The target was the DNA repair protein MmcB-related protein from Alphaproteobacteria.

Target sequence: MSDDIAASVSDADSRPGKPGLPAGPEDPGLPAGGAPPIFRGVRRALAMRGYASLTEFRLASGRRADVLAIDEAGGILIIEVKSGVPDFRSDQKWREYRDWCDAFYFAVDDGFPTELIPPDCGVMVADAYGAEILREAPVTKLAAARRKTLLLRAAMTGAGRLHRIEDPMFTQM

Starting minibinder sequence: SDDDDEEEDAREEARIEAKIAELEAEIERLSAELRAYERARNKDSAKFTFKMIEFHTRVVEKLKAERDRVRERM

Predicted starting complex, target first:
């Protein structure tokens, strides 16, 4: 059970063409839109593993998860990004996110003392260029009804955001 | 028990070593890509690839420190 995330996406024959780097000549920083650099590395690594992701995802509880990720099998991850030890120590809300995903990870930079992260949470180390899982999260599968609701909410959120990008004159829905 | 703890430490050490080997192989692959971009004078791709190598190198260093701490417990 412990390797569902990494093992479920193994597809050695489906390589993209040449490694495509972003087209812009100055790409070590964040894209426009203000997301912290670590989000880019996390989302790139998730995509390489077969996960589509959304940032600042609003759960039915009213809380916003930093990153929600979904694979083709309907697997759901939540990844919470911590900027440092004080941010990590002051936040007790992350325990609620485990009820809204199959596996839960913290993402931190390489300087973070990862031994502080509870052993029942997954651990990613990331920067603006990539992320690596240092500890696999335990998997507790969501009930089918909650999974369906989350996937529908993710689809509606993603489709709505894309619509606003493609038609900036459109007002919020 | 002490025996269970030692077996868990041995499994953890092995897991960390496998991850180090995986990342060192990725660094080697990225290094070959970097040389290809440099030969092609593709400065933007070379810079990006170098940053990826730096990231993976820092993660390998972090993992080696963790492995050493596990070994000290064993």
């Amino acid at each position: 059970m412990s390797d569902d995330i990494a093992a479920s996406v193994s597809d050695a024959d489906s390589r993209p063409g040449k490694p495509g780097l972003p087209a812009g000549p100055e790409d070590p920083g964040l894209p426009a839109g203000g997301a912290p650099p670590i989000f880019r590395g996390v989302r790139r690594a998730l995509a390489m593993r077969g996960y589509a992701s959304l940032t600042e995802f609003r759960l039915a509880s009213g809380r916003r998860a930093d990153v929600l990720a979904i694979d083709e099998a309907g697997g759901i991850l939540i990844i919470e990004v911590k900027s440092g030890v004080p941010d990590f120590r002051s936040d007790q809300k992350w325990r609620e996110y485990r009820d809204w995903c199959d596996a839960f990870y913290f993402a931190v930079d390489d300087g973070f003392p990862t031994e502080l992260i509870p052993p029942d949470c997954g651990v990613m180390v990331a920067d603006a260029y990539g992320a690596e899982i240092l500890r696999e999260a335990p998997v507790t599968k969501l009930a089918a009804a909650r999974r369906k609701t989350l996937l529908l909410r993710a689809a509606m959120t993603g489709a709505g955001r894309l619509h606003r990008i493609e038609d900036p004159m459109f007002t919020q829905m | 028990s002490d025996d269970d703890d030692e077996e868990e430490d041995a499994r953890e050490e092995a897991r960390i070593e496998a991850k180090i080997a995986e990342l060192e192989a990725e660094i080697e692959r990225l290094s070959a890509e970097l040389r290809a971009y440099e030969r092609a004078r593709n400065k933007d791709s070379a810079k990006f690839t170098f940053k990826m190598i730096e990231f993976h190198t820092r993660v390998v260093e972090k993992l080696k420190a963790e492995r050493d701490r596990v070994r000290e417990r064993m």

All structures and outcomes were computational predictions, with nothing measured in a laboratory.

The first variant, Tyr37Trp, replaced a residue in binder helix 1 that had no stable target contact. Its predicted grip neither tightened nor loosened, and the starting design was retained. In a shifted pose, Trp37 lay against target Leu21, Ala23 and Gly24, apparently to little benefit.

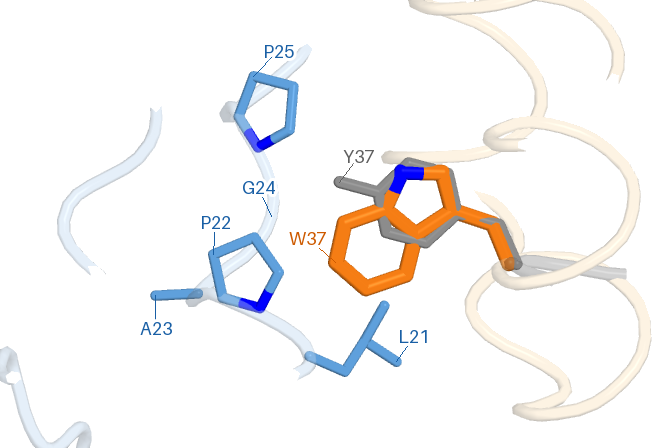
Tyr37Trp near target Leu21 to Pro25, with the old side chain overlaid in gray, the new one in orange and target residues in blue. In every panel, a dashed line is a polar contact in that particular model; some don't hold up in repeat predictions, and the text doesn't count them.

Ile20Leu/Phe48Arg/Met52Glu/Phe55Glu mainly altered helix 2. There, Phe55 had covered target Val125, Ala126, Asp127, Gly130 and Ala131, Phe48 had met target Arg44 and Tyr129, and Met52 had grazed that tyrosine. Binding was expected to decrease sharply, and no reliable pose emerged. Placing glutamate on a largely nonpolar patch beside target Asp127 was one plausible cause.

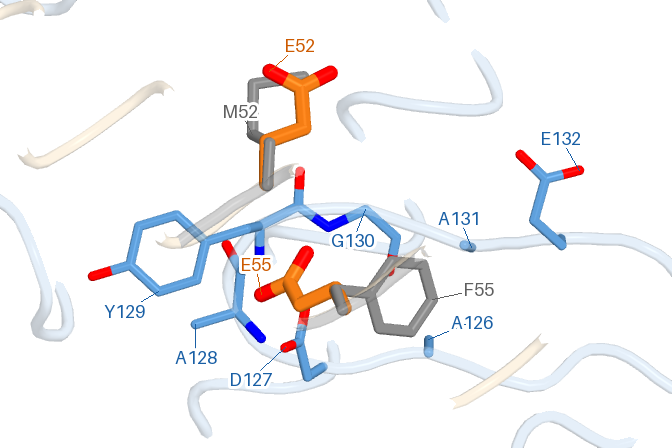
Phe55Glu and Met52Glu on the earlier pose, beside target Ala126 to Glu132.

Glu24Arg reversed a charge in helix 1 at a position without lasting target contact. Predicted binding improved, and this became the best design so far. The pose moved, but Arg24 also lacked a partner, so its contacts did not explain the gain.

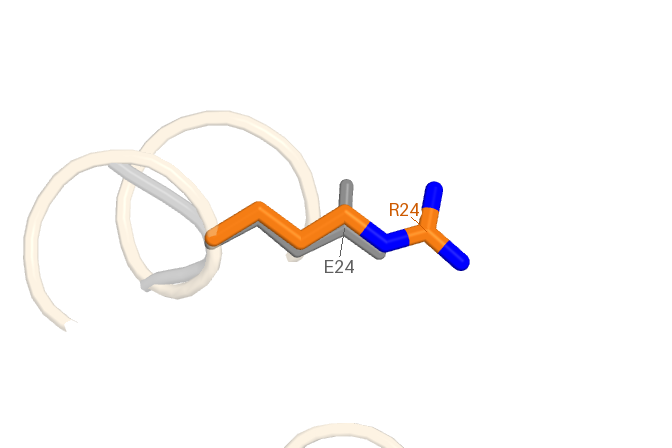
Glu24Arg, with the old binder overlaid on the new pose and no target residue nearby.

Lys51Gly removed a helix 2 side chain that rested on target Tyr129. The modelled grip loosened greatly. Gly51 only brushed the tyrosine, and binder Lys62 lost contact with target Leu134. Lost packing and glycine's tendency to destabilize helices were both likely contributors.

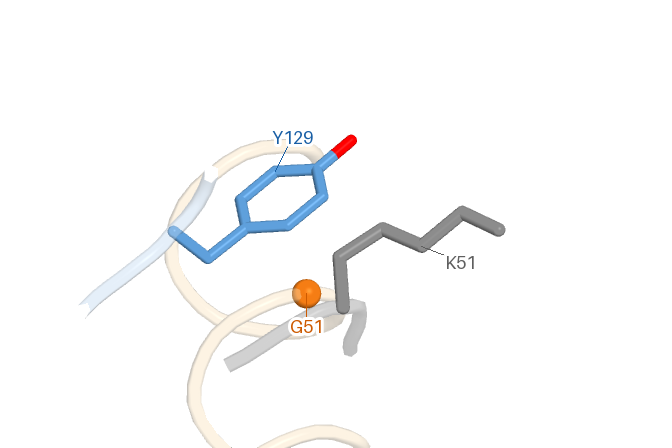
Lys51Gly beside target Tyr129.

Arg41Gly/Asn42Asp/Asp44Ala/Lys51Gly combined the same mutation with changes at noncontacting positions in and just after the binder's loop. Binding was expected to fall far below that of the best design so far. Gly51 again scarcely reached target Tyr129, and the other new residues supplied no compensating contact.

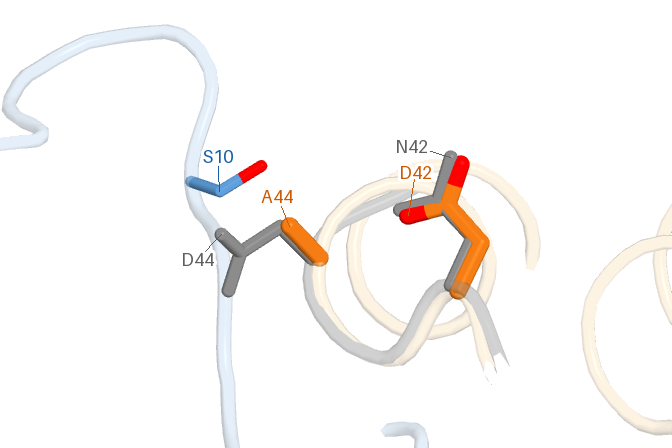
Asp44Ala and Asn42Asp near target Ser10, with the old binder overlaid.

Lys19Phe/Arg41Lys/Asp44Leu/Lys51Ala replaced two interface lysines. Lys19 in helix 1 had formed a salt bridge with target Glu132 and a hydrogen bond to the target Ile133 backbone, while Lys51 had lain against target Tyr129. Predicted binding suffered severely, and the binder could not be placed with confidence. Phenylalanine cannot make those polar bonds and alanine has little reach, so either loss may have mattered.

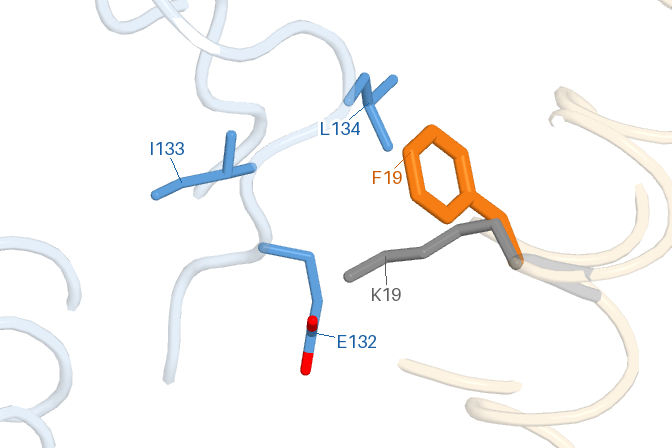
Lys19Phe on the earlier pose, beside target Glu132, Ile133 and Leu134.

In Glu22Asp/Asn42Lys/Met52Gln/Phe55Ile, the original Glu22 had sat near the like-charged target Glu132, Met52 on target Tyr129, and Phe55 across the target strands. The computed grip loosened. Gln52 hydrogen-bonded to the target Tyr129 backbone, but Ile55 missed target Asp127 and Gly130, and binder Lys19 lost its hydrogen bond. A branched side chain probably covered the strands less well than a flat ring.

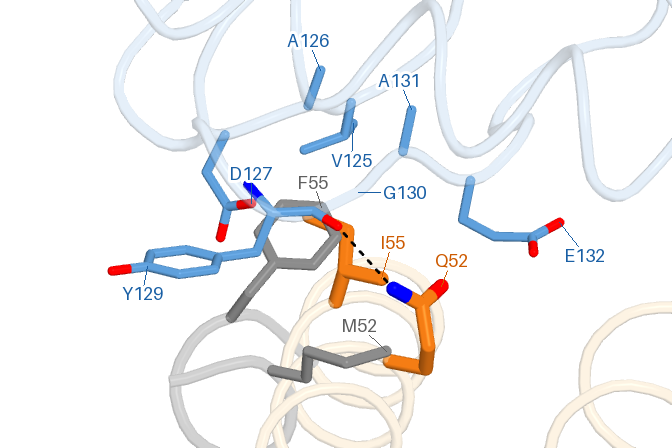
Phe55Ile and Met52Gln with target Val125, Ala126, Tyr129 and Ala131.

Glu26Lys changed a helix 1 residue with no persistent target partner. Binding was expected to increase relative to the best design so far, and the mutation was carried forward with Glu24Arg. In the adjusted pose, Lys26 formed a salt bridge with target Glu132. Exchanging a negative charge for a positive one near this acidic strand residue likely accounted for the gain.

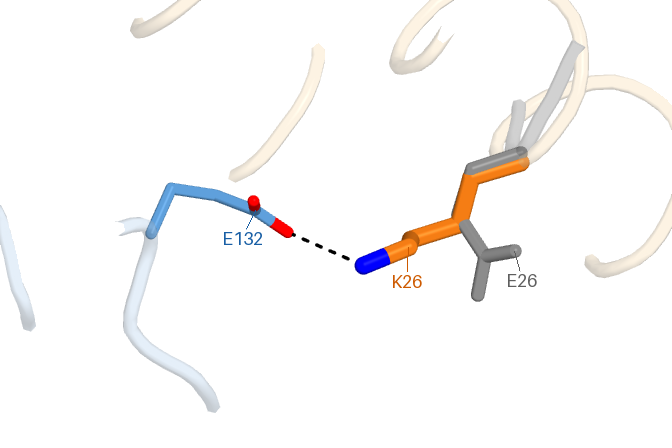
Glu26Lys beside target Glu132.

Lys51Gly was then applied to this updated design, in which Lys51 still leaned on target Tyr129. Predicted binding suffered heavily, and glycine kept only a marginal contact. The added salt bridge apparently could not substitute for the lysine at this target loop.

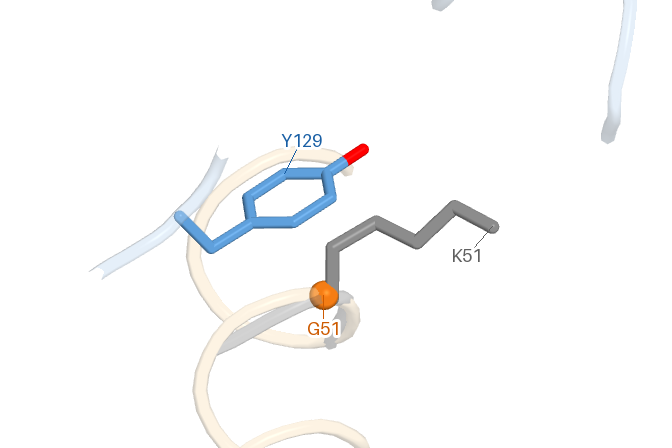
Lys51Gly and target Tyr129, with the old binder overlaid.

Asp3Glu/Ala32Gly/Phe48Glu/Glu66Met replaced only one residue in steady contact, Phe48, which had touched target Arg40, Arg44 and Tyr129. The modelled grip tightened, and all four mutations were kept. Glu48 formed a salt bridge with target Arg44 while staying against Tyr129, and Met66 grazed target Thr114 and Leu134. An acid plausibly suited the arginine-bearing target helix, although no variant isolated its contribution.

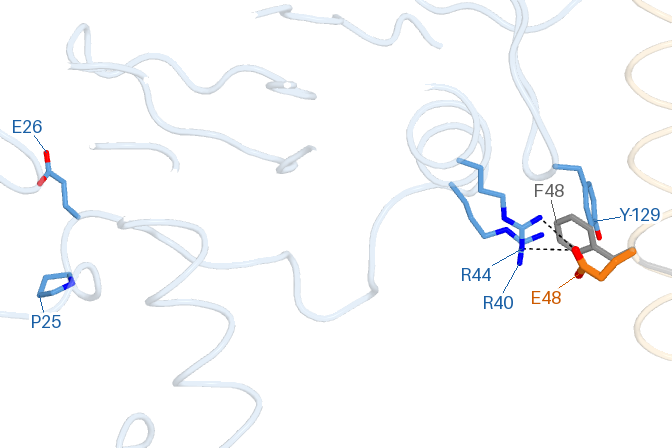
Phe48Glu with target Arg40, Arg44 and Tyr129.

Met52Ile/Arg58Trp/Lys62Leu/Leu63Met lay wholly in helix 2. Arg58 had paired with target Asp110 and Asp127, Lys62 had hydrogen-bonded to the target backbone at Asp110 and Phe112, and Leu63 had met target Leu134. Binding was expected to decrease. Ile52, Trp58 and Leu62 all made packing contacts, but those salt bridges and hydrogen bonds vanished, and Met63 hardly reached target Leu134. Nonpolar contact seemed a poor replacement for positive charge at this acidic site.

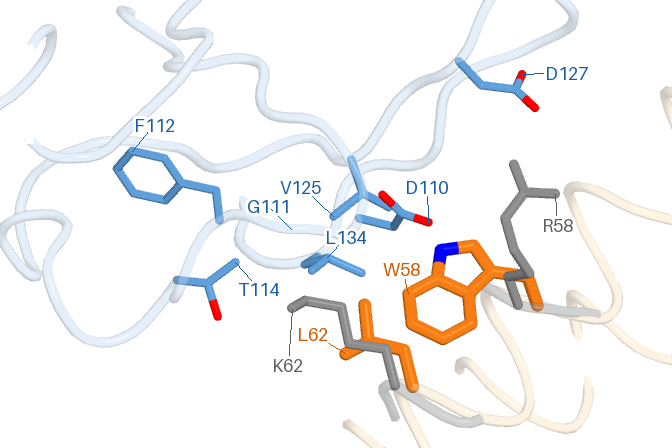
Lys62Leu and Arg58Trp with target Asp110, Phe112, Val125, Asp127 and Leu134.

Lys19Arg/Glu48Gln/Phe55His/Leu63Lys altered salt-bridge partners of target Glu132 and Arg44, the ring on the target strands, and the leucine against target Leu134. Predicted binding suffered greatly, leaving no dependable pose. Neutralizing binder Glu48 and putting polar groups on nonpolar target surface were possible causes that could not be separated.

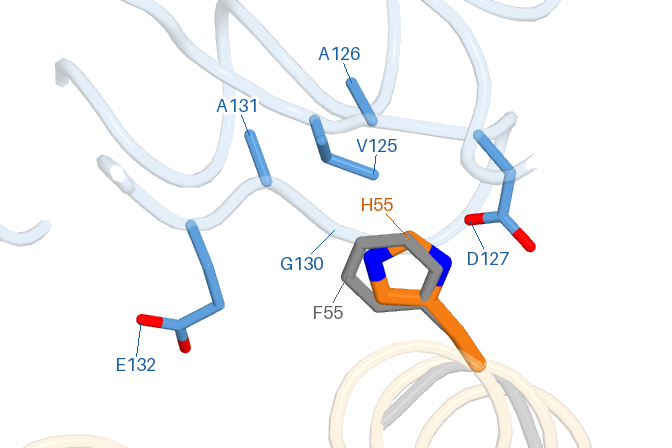
Phe55His on the earlier pose, with target Val125 to Asp127 and Gly130 to Glu132.

In Leu23Ile/Lys51Phe/Phe55Leu/Met66Phe, the old residues had touched, respectively, target Glu132, Tyr129, the strand patch and, faintly, Thr114 and Leu134. The computed grip loosened greatly. Every new side chain still met the target, but Leu55 missed target Asp127, and binder Lys19 and Lys62 lost hydrogen bonds to the target backbone. Hydrophobic replacements may have disturbed the fit that those bonds required.

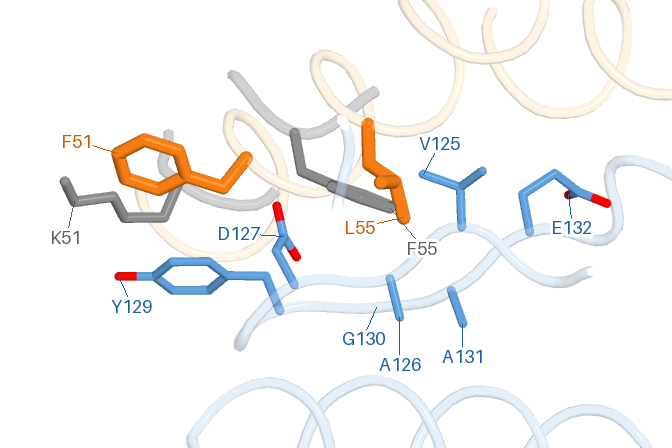
Phe55Leu and Lys51Phe with target Val125 to Asp127 and Tyr129 to Glu132.

Phe55Ala alone removed the ring spanning target Val125, Ala126, Asp127, Gly130 and Ala131. Binding was expected to decrease steeply, and no trustworthy pose remained. The small target residues probably formed a shallow surface that a broad ring could cover and a methyl group could not.

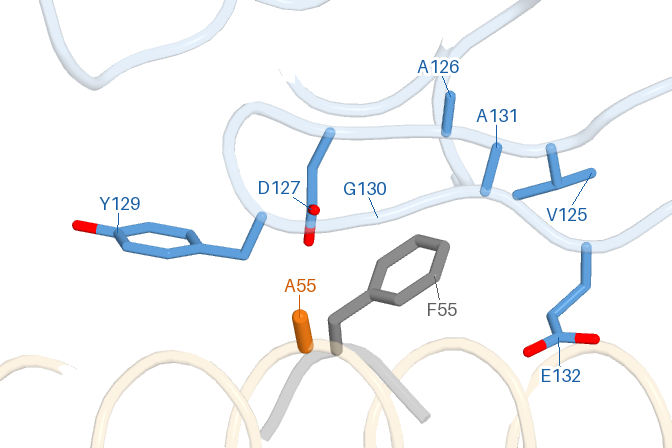
Phe55Ala with target Val125 to Asp127 and Tyr129 to Glu132.

Glu22His/Leu23Lys/Lys51Ile/Met52Asp changed a helix 1 pair facing target Glu132 and a helix 2 pair facing target Tyr129. Predicted binding suffered severely. Lys23 and Asp52 formed salt bridges with target Glu132 and Arg15, respectively, but binder Lys19 and Lys26 lost theirs, and Ile51 had no stable contact. The new lysine appeared to displace existing partners of target Glu132 instead of adding to them.

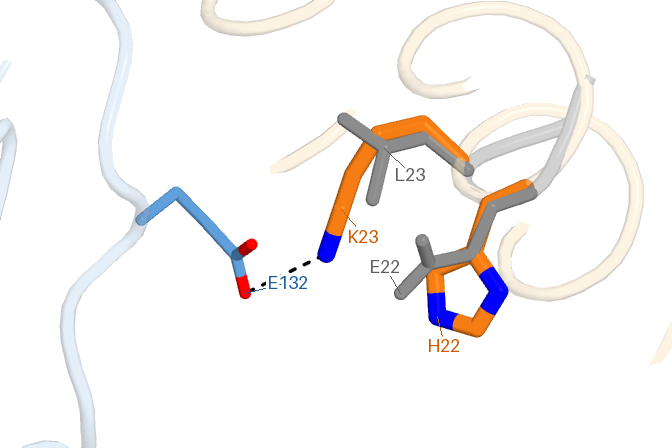
Leu23Lys and Glu22His near target Glu132, with the old binder overlaid.

Ile20Leu/Phe55Ala/His56Pro/Val70Ile replaced two noncontacting residues, the ring on the target strands, and a histidine hydrogen-bonded to target Glu132. The modelled grip loosened. Ala55 only skimmed the strands, Pro56 touched target Glu132 without a hydrogen bond, and binder Lys19 lost its polar bonds. Proline may also have strained helix 2. The contacts did not clearly explain why the decline was milder than with Phe55Ala alone.

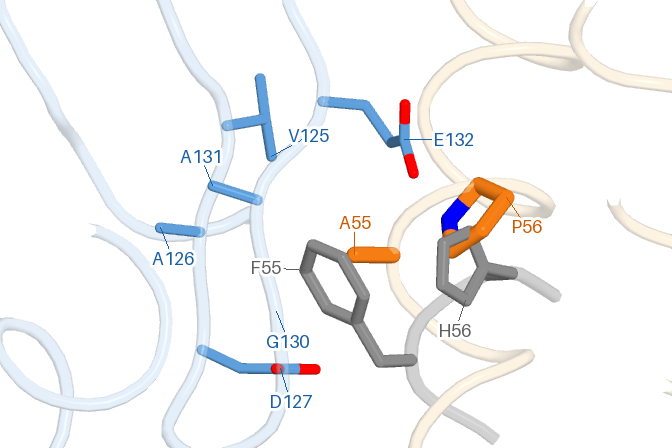
Phe55Ala and His56Pro with target Val125 to Asp127 and Gly130 to Glu132.

The best design overall carried Asp3Glu/Glu24Arg/Glu26Lys/Ala32Gly/Phe48Glu/Glu66Met. It had a confidently modelled interface and was predicted to bind far better than the starting design.

Final sequence: SDEDDEEEDAREEARIEAKIAELRAKIERLSGELRAYERARNKDSAKETFKMIEFHTRVVEKLKAMRDRVRERM

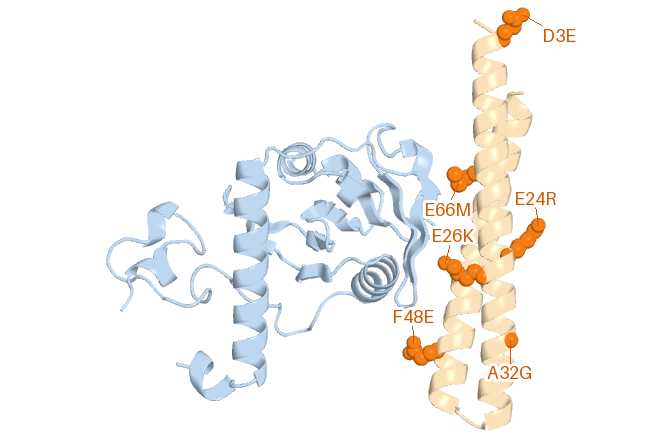
The final complex, with the target in pale blue, the binder in pale orange and side chains differing from the start as orange spheres.

Overall, the predictions favored a nonpolar aromatic center surrounded by complementary charges. Single mutations supported binder Phe55 on the target strands, Lys51 against target Tyr129 and Lys26 beside target Glu132, as well as Arg24, which made no steady contact. Combined mutations gave less direct support for an acid at binder position 48 facing target Arg44, Lys19 and His56 bonding to target Glu132, basic Arg58 and Lys62 at the target Asp110 loop, and nonpolar Leu63 against target Leu134. The predictions disfavored variants that made binder position 55 smaller or polar, put glycine at position 51, exchanged interface lysines and arginine for hydrophobic residues, or gained new salt bridges at the expense of those already holding target Glu132.